Mutations in a minibinder against a COX assembly mitochondrial protein

The target was a COX assembly mitochondrial protein from Eurotiomycetes.

Target sequence: MTTTNPRYNLRNPLPLSAAQEAEVKQLYYKRVRAYCAPEIKAFAECAVNRTVTATWVCRAQRLAMNSCMIEHAKPEEEDRAREEWFASHEERRRAKLEEQERVEKRREEVIRMMREDEQRKSEAKAKAAGKSS

Starting binder sequence: DDRKRRKLRFLLQMLKDNEPSPEEKQAYIIQAIFFVIDDDDDDDDDDDGIEKKLEKALIFLRELLKHASDYSDDVRRIIRRQIRTVERELRRRR

Folding the sequences together gives this model.
């Protein structure tokens, strides 16, 4: 075996969590749907006003969709979905960190506003009690 | 046939996903029905054979509906519509 992929480790993969494996599966299904989108659409359009008889009436479209899905619903395509998951994982992590920074800045601003309000209340209370701040 | 069973399982998993359109979900349900009825190797496409396939489709659709909590409202609506259609076709063929 000579095949390796330096961007991720197929030879020594760390186990993904159940949630991460579900994300890979979602990408896998999405990739198959995307490759077969014309065939799925054609069959769906033929079947939209039909019943179970669409299995026979729309036979050509059904066979085209099934053949396309068989061609692409393979372990190799799931491996490609895993590659896509790792490639996009870095971008999602970066985006999450950026969002956390925005939320933290907003939280700091809210806290500052609350501290300023508490300072005003304390100064008003001291003023009402005859003390000067 | 293990290949058919894998294909059926694949389609049923796609039905649980909310991302496909209602039209795509209908296509998946109809293809799943085909996998169920296509396993009947004695059918010769006469009226008795077609009636038998419709009965198998009805059993399958009712089983899907028993597990309705696994599916969205639009999937459940499609399944019920298919059941009504199959029941109508069976009545027509009596």
């Amino acid at each position: 075996m000579t095949t390796t992929n330096p961007r991720y480790n197929l030879r020594n993969p760390l186990p993904l969590s159940a949630a991460q494996e579900a994300e890979v599966k979602q990408l896998y299904y999405k990739r198959v749907r995307a490759y077969c989108a014309p065939e799925i659409k054609a069959f769906a359009e033929c079947a939209v006003n039909r019943t179970v008889t669409a299995t026979w009436v729309c036979r050509a479209q059904r066979l085209a969709m099934n053949s396309c899905m068989i061609e692409h619903a393979k372990p190799e395509e799931e491996d490609r979905a895993r590659e896509e998951w790792f490639a996009s994982h870095e971008e999602r992590r970066r985006a999450k960190l950026e969002e956390q920074e925005r939320v933290e800045k907003r939280r700091e601003e809210v806290i500052r506003m609350m501290r300023e309000d508490e300072q005003r209340k304390s100064e008003a209370k001291a003023k009402a009690a005859g003390k000067s701040s | 046939d293990d290949r058919k069973r894998r294909k059926l399982r694949f389609l049923l998993q796609m039905l649980k996903d909310n991302e496909p359109s209602p039209e795509e979900k209908q296509a998946y349900i109809i293809q799943a029905i085909f996998f169920v009825i296509d396993d009947d190797d004695d059918d010769d496409d006469d009226d008795d054979g077609i009636e038998k396939k419709l009965e198998k489709a009805l059993i399958f659709l009712r089983e899907l509906l028993k597990h309705a909590s696994d599916y969205s409202d639009d999937v459940r609506r499609i399944i019920r519509r298919q059941i009504r259609t199959v029941e109508r076709e069976l009545r027509r063929r009596r």

All structures and binding effects described here were computed, and none was measured in a laboratory.

1. The first step combined Q31S and K53E. Binder Gln31 had packed against target Arg62 and Met65, while Lys53 had no steady target contact. The pair was predicted to be neutral and was not kept. Ser31 hydrogen-bonded to target Asn66, perhaps offsetting the lost packing, and Glu53 stayed off the interface.

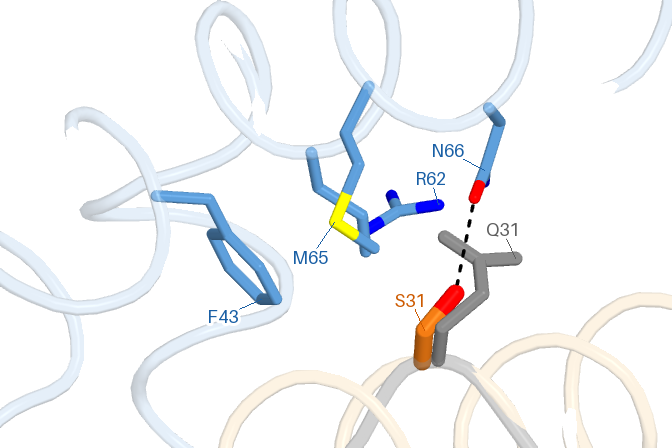
Q31S near target Phe43, Arg62, Met65 and Asn66, with the old side chain gray, the new one orange and target residues blue. In every panel, a dashed line is a polar contact in that particular model; the text goes by what most predictions agree on, which may be fewer bonds.

2. M14E replaced a first-helix methionine that lay against target Arg33 and Met69. It was predicted to be severely damaging, and no reliable pose emerged. A charged carboxylate may be poorly suited to the partly nonpolar surroundings, despite the nearby arginine.

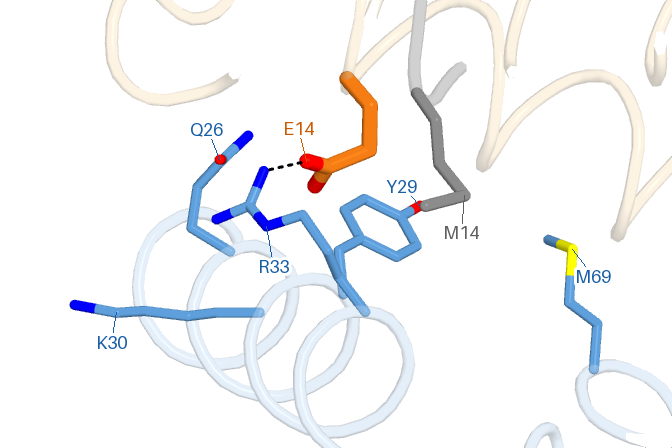
M14E with target Tyr29, Arg33 and Met69.

3. F10M and E24R were tested together. Binder Phe10 had nestled among target Tyr28, Tyr29, Val32 and Ala73, and Glu24 had touched target Ile40. The combination was predicted to be deleterious, leaving the binding mode uncertain. Either the loss of the aromatic ring or the charge reversal could have been responsible.

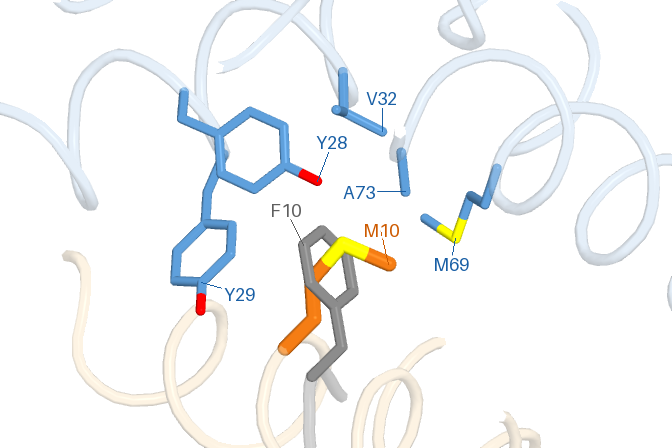
F10M with target Tyr28, Tyr29, Val32 and Ala73.

4. E24L changed only the second-helix glutamate resting on target Ile40. The prediction was strongly deleterious, with no dependable pose. Although leucine might seem a natural partner for isoleucine, glutamate probably offered more than packing, possibly attraction to nearby target Arg33.

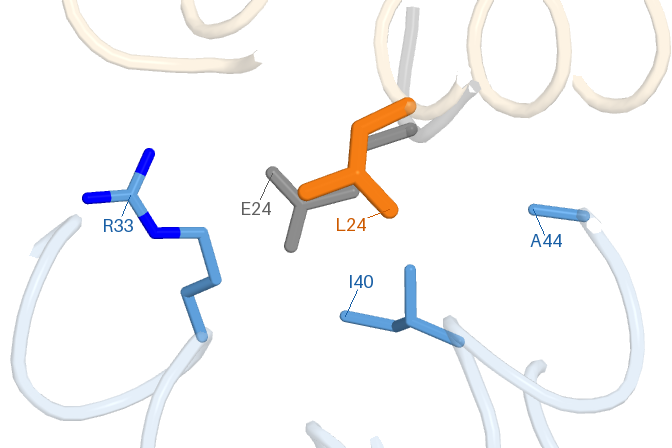
E24L with target Arg33, Ile40 and Ala44.

5. I30V shortened a second-helix side chain that contacted target Phe43 and Ala54. This was predicted to be beneficial and became the working design. Val30 retained both partners, while binder Tyr28 lost target Met69 and binder Phe35 lost target Asn66. These contacts did not explain the gain.

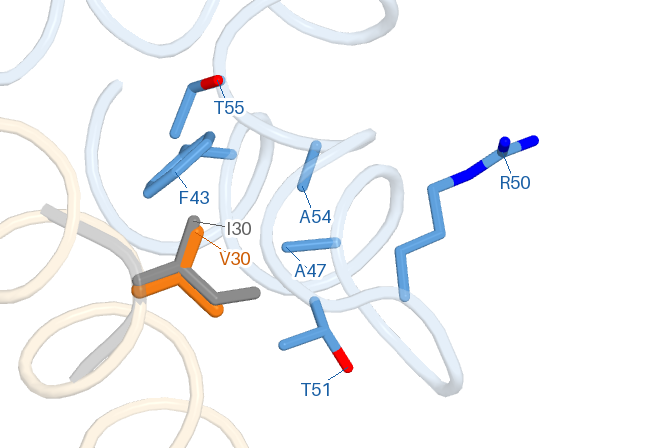
I30V with target Phe43, Ala54 and neighboring residues.

6. F10Y added a hydroxyl to the first-helix ring lying among target Tyr28, Tyr29, Val32 and Ala73. The mutation was predicted to be highly damaging, and the binder could not be placed with confidence. This largely nonpolar patch may lack the room or a hydrogen-bond partner for a hydroxyl.

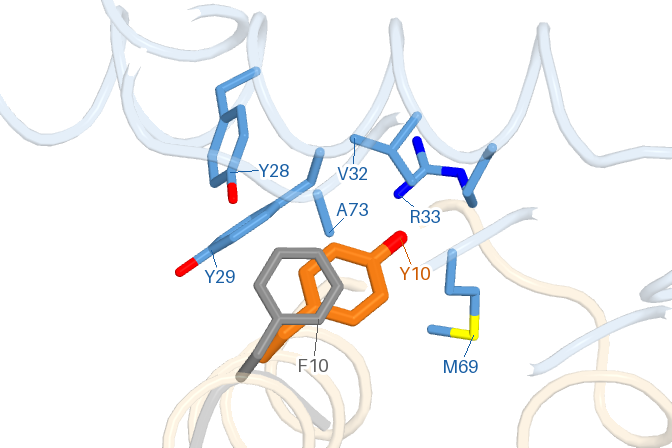
F10Y with target Tyr28, Tyr29, Val32 and Ala73.

7. P20E altered the loop between the first two helices, where proline packed against target Arg33. It was predicted to be strongly deleterious. Glu20 kept that packing and added a salt bridge to Arg33, and binder Phe10 gained target Met69, so the contacts did not account for the decline. Proline's rigidity may have helped shape the loop.

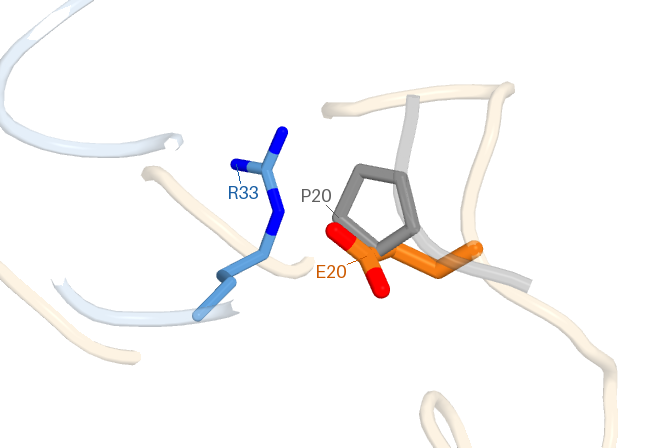
P20E beside target Arg33.

8. E24D shortened the binder side chain on target Ile40 while preserving its charge. Even so, it was predicted to be severely damaging, and no trustworthy pose was obtained. Negative charge alone thus seemed insufficient, and glutamate's reach or greater helix propensity probably mattered too.

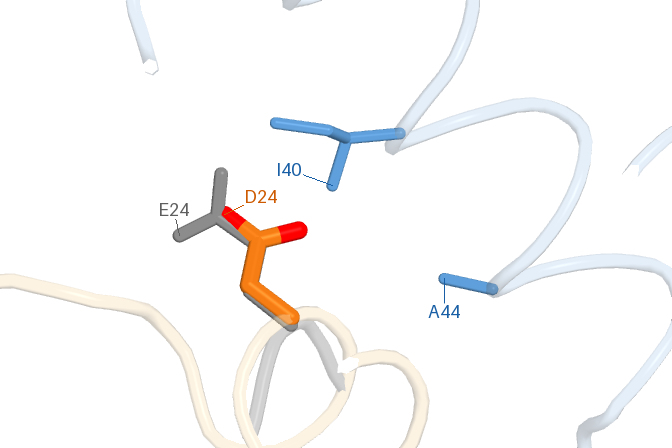
E24D with target Ile40 and Ala44.

9. V86L enlarged a fourth-helix residue that touched target Thr51. A deleterious effect was predicted. Leu86 only grazed target Thr51 and Val52, although binder Tyr28 regained target Met69. The compact valine apparently fitted better against this part of the target.

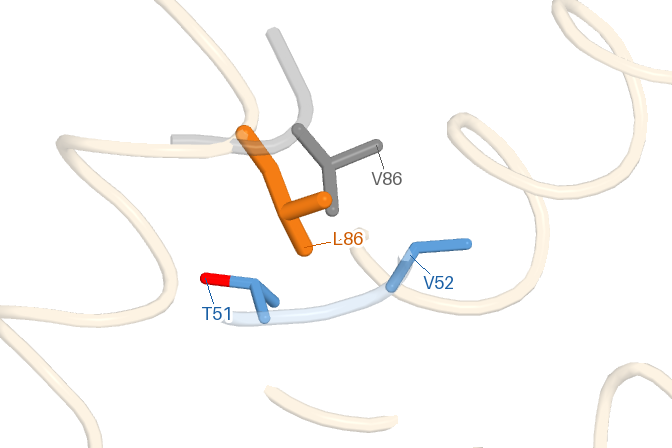
V86L with target Thr51 and Val52.

10. This step paired F10Y with T85K. Binder Phe10 had occupied the patch around target Tyr29 and Val32, and Thr85 had rested on target Thr51. Together they were predicted to be highly damaging, without a credible pose. F10Y alone had behaved similarly, so the effect of Lys85 remained unknown.

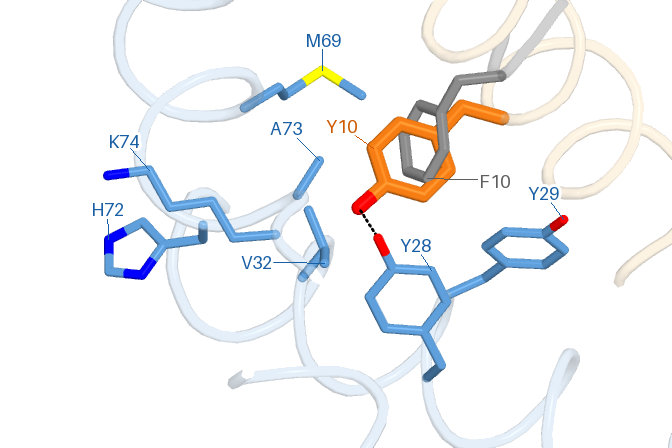
F10Y with target Tyr28, Tyr29, Val32, Met69 and Ala73.

11. E24K was combined with R81M. Binder Glu24 had contacted target Ile40, whereas Arg81 in the fourth helix had no lasting partner on the target. The pair was predicted to be strongly deleterious and gave no reliable pose. Earlier results made the loss of Glu24 the likelier cause, though neither mutation was tested alone.

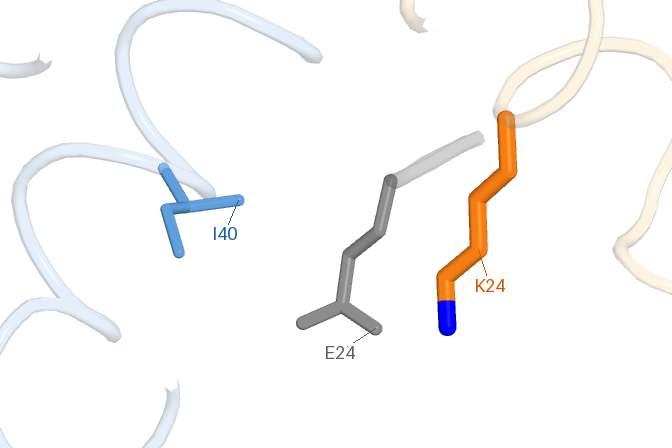
E24K beside target Ile40.

12. L11A trimmed a first-helix leucine that only brushed target Met69. It was predicted to be damaging. Ala11 made no steady contact, binder Phe10 exchanged target Ala73 for Met69, and binder Gln31 lost target Arg62. The leucine may have helped position the helices that form the interface.

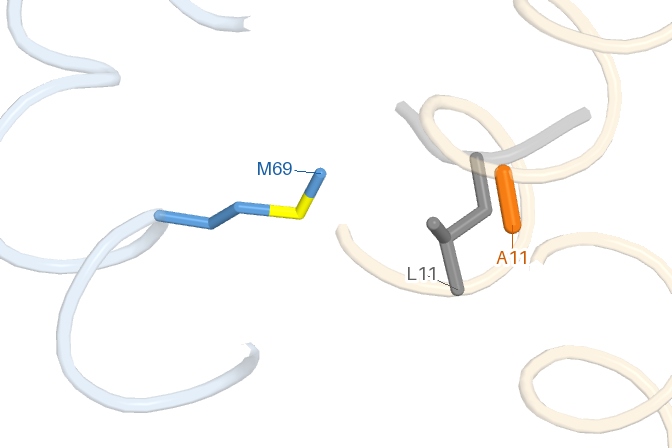
L11A beside target Met69.

13. D43H changed a binder loop residue with no persistent target contact. The mutation was predicted to be tolerated, and the working design stayed as it was. His43 likewise remained clear of the target, which probably explained the lack of effect.

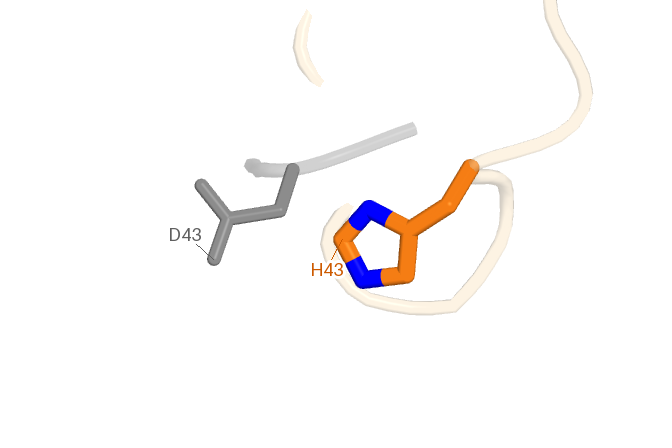
D43H, with the old binder laid onto the new pose and no target residue close enough to draw.

14. V30M lengthened the binder side chain facing target Phe43 and Ala54. It was predicted to be advantageous and was carried forward. Met30 kept both partners, binder Tyr28 recovered target Met69 and binder Gln31 gained target Asn66, while binder Leu54 lost target Val52. Since the smaller valine had also outperformed isoleucine, shape seemed more important than size, with flexible methionine perhaps adapting best.

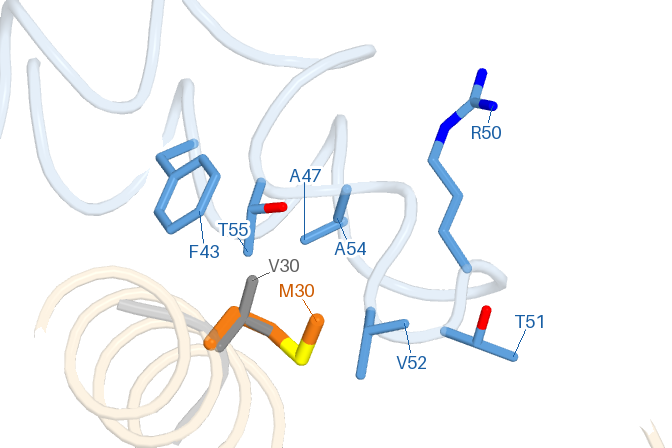
V30M with target Phe43, Thr51, Val52 and Ala54.

15. Q31E placed a charge on the second-helix residue lying against target Arg62, Met65 and Asn66. This was predicted to be deleterious. Glu31 formed a salt bridge with Arg62 and a hydrogen bond with Asn66. Binder Glu24 and Asp38 also gained salt bridges, but binder Lys7, Asp17 and Gln26 lost interactions with target Ile70, Arg33 and the Arg50 backbone, respectively. Those losses, or the cost of partly burying a charge, may have outweighed the gains.

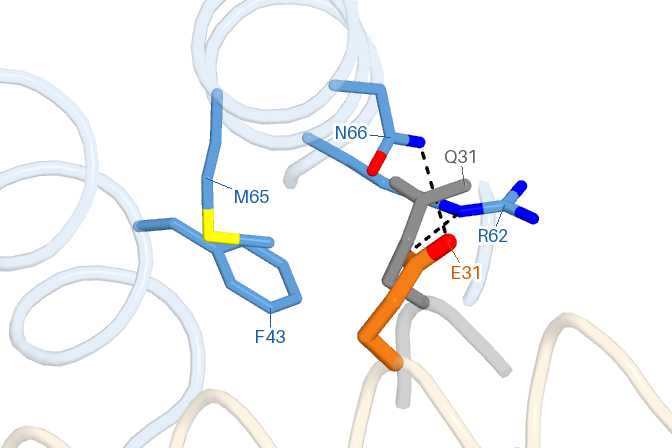
Q31E with target Phe43, Arg62, Met65 and Asn66.

16. Q13D and M14Q changed adjacent first-helix positions. Binder Gln13 had packed on target Tyr29, and Met14 on target Tyr29 and Arg33. The pair was predicted to be beneficial and was adopted. Both new residues still touched Tyr29, with Asp13 hydrogen-bonding to it and Gln14 to Arg33. Binder Phe10 also gained target Met69, and binder Tyr28 gained target Met65. Neutral glutamine may supply a hydrogen bond without the charge penalty suspected for Glu14, but the two mutations' contributions could not be separated.

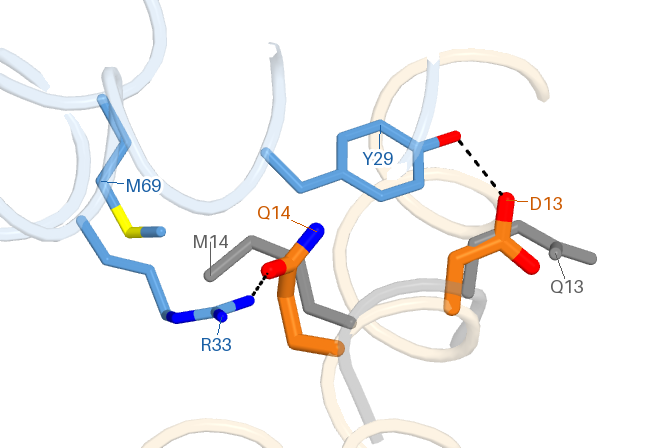
Q13D and M14Q with target Tyr29, Arg33 and Met69.

The best design carried Q13D, M14Q and I30M, the last reached by way of valine. It was predicted to bind far better than the starting design, with a confidently modelled interface.

Final binder sequence: DDRKRRKLRFLLDQLKDNEPSPEEKQAYIMQAIFFVIDDDDDDDDDDDGIEKKLEKALIFLRELLKHASDYSDDVRRIIRRQIRTVERELRRRR

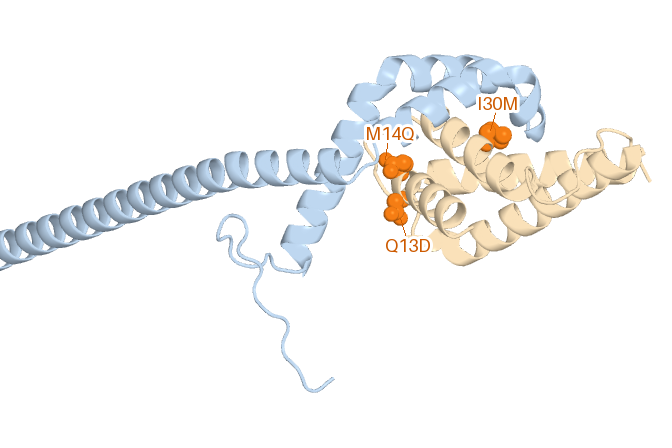
The final complex, with the target pale blue, the binder pale orange and side chains that differ from the start as orange spheres.

The predictions favored nonpolar anchors flanked by polar contacts. Binder Phe10 suited the patch of target Tyr29, Val32, Met69 and Ala73, and flexible Met30 suited target Phe43, Thr51, Val52 and Ala54. Binder Asp13 and Gln14 were favored as a pair for hydrogen bonding to target Tyr29 and Arg33, with acidic binder Asp17 and Glu19 also engaging Arg33. Glutamate was preferred at binder position 24, against target Ile40, and an uncharged polar residue at 31, near target Asn66. Binder Tyr28 and Phe34 supplied further packing but were never varied.

The predictions also favored retaining binder Leu11, Pro20 and the compact Val86. They argued against tyrosine at binder position 10, glutamate at 14, 20 or 31, and every tested replacement of Glu24. An added salt bridge was not in itself enough to improve predicted binding.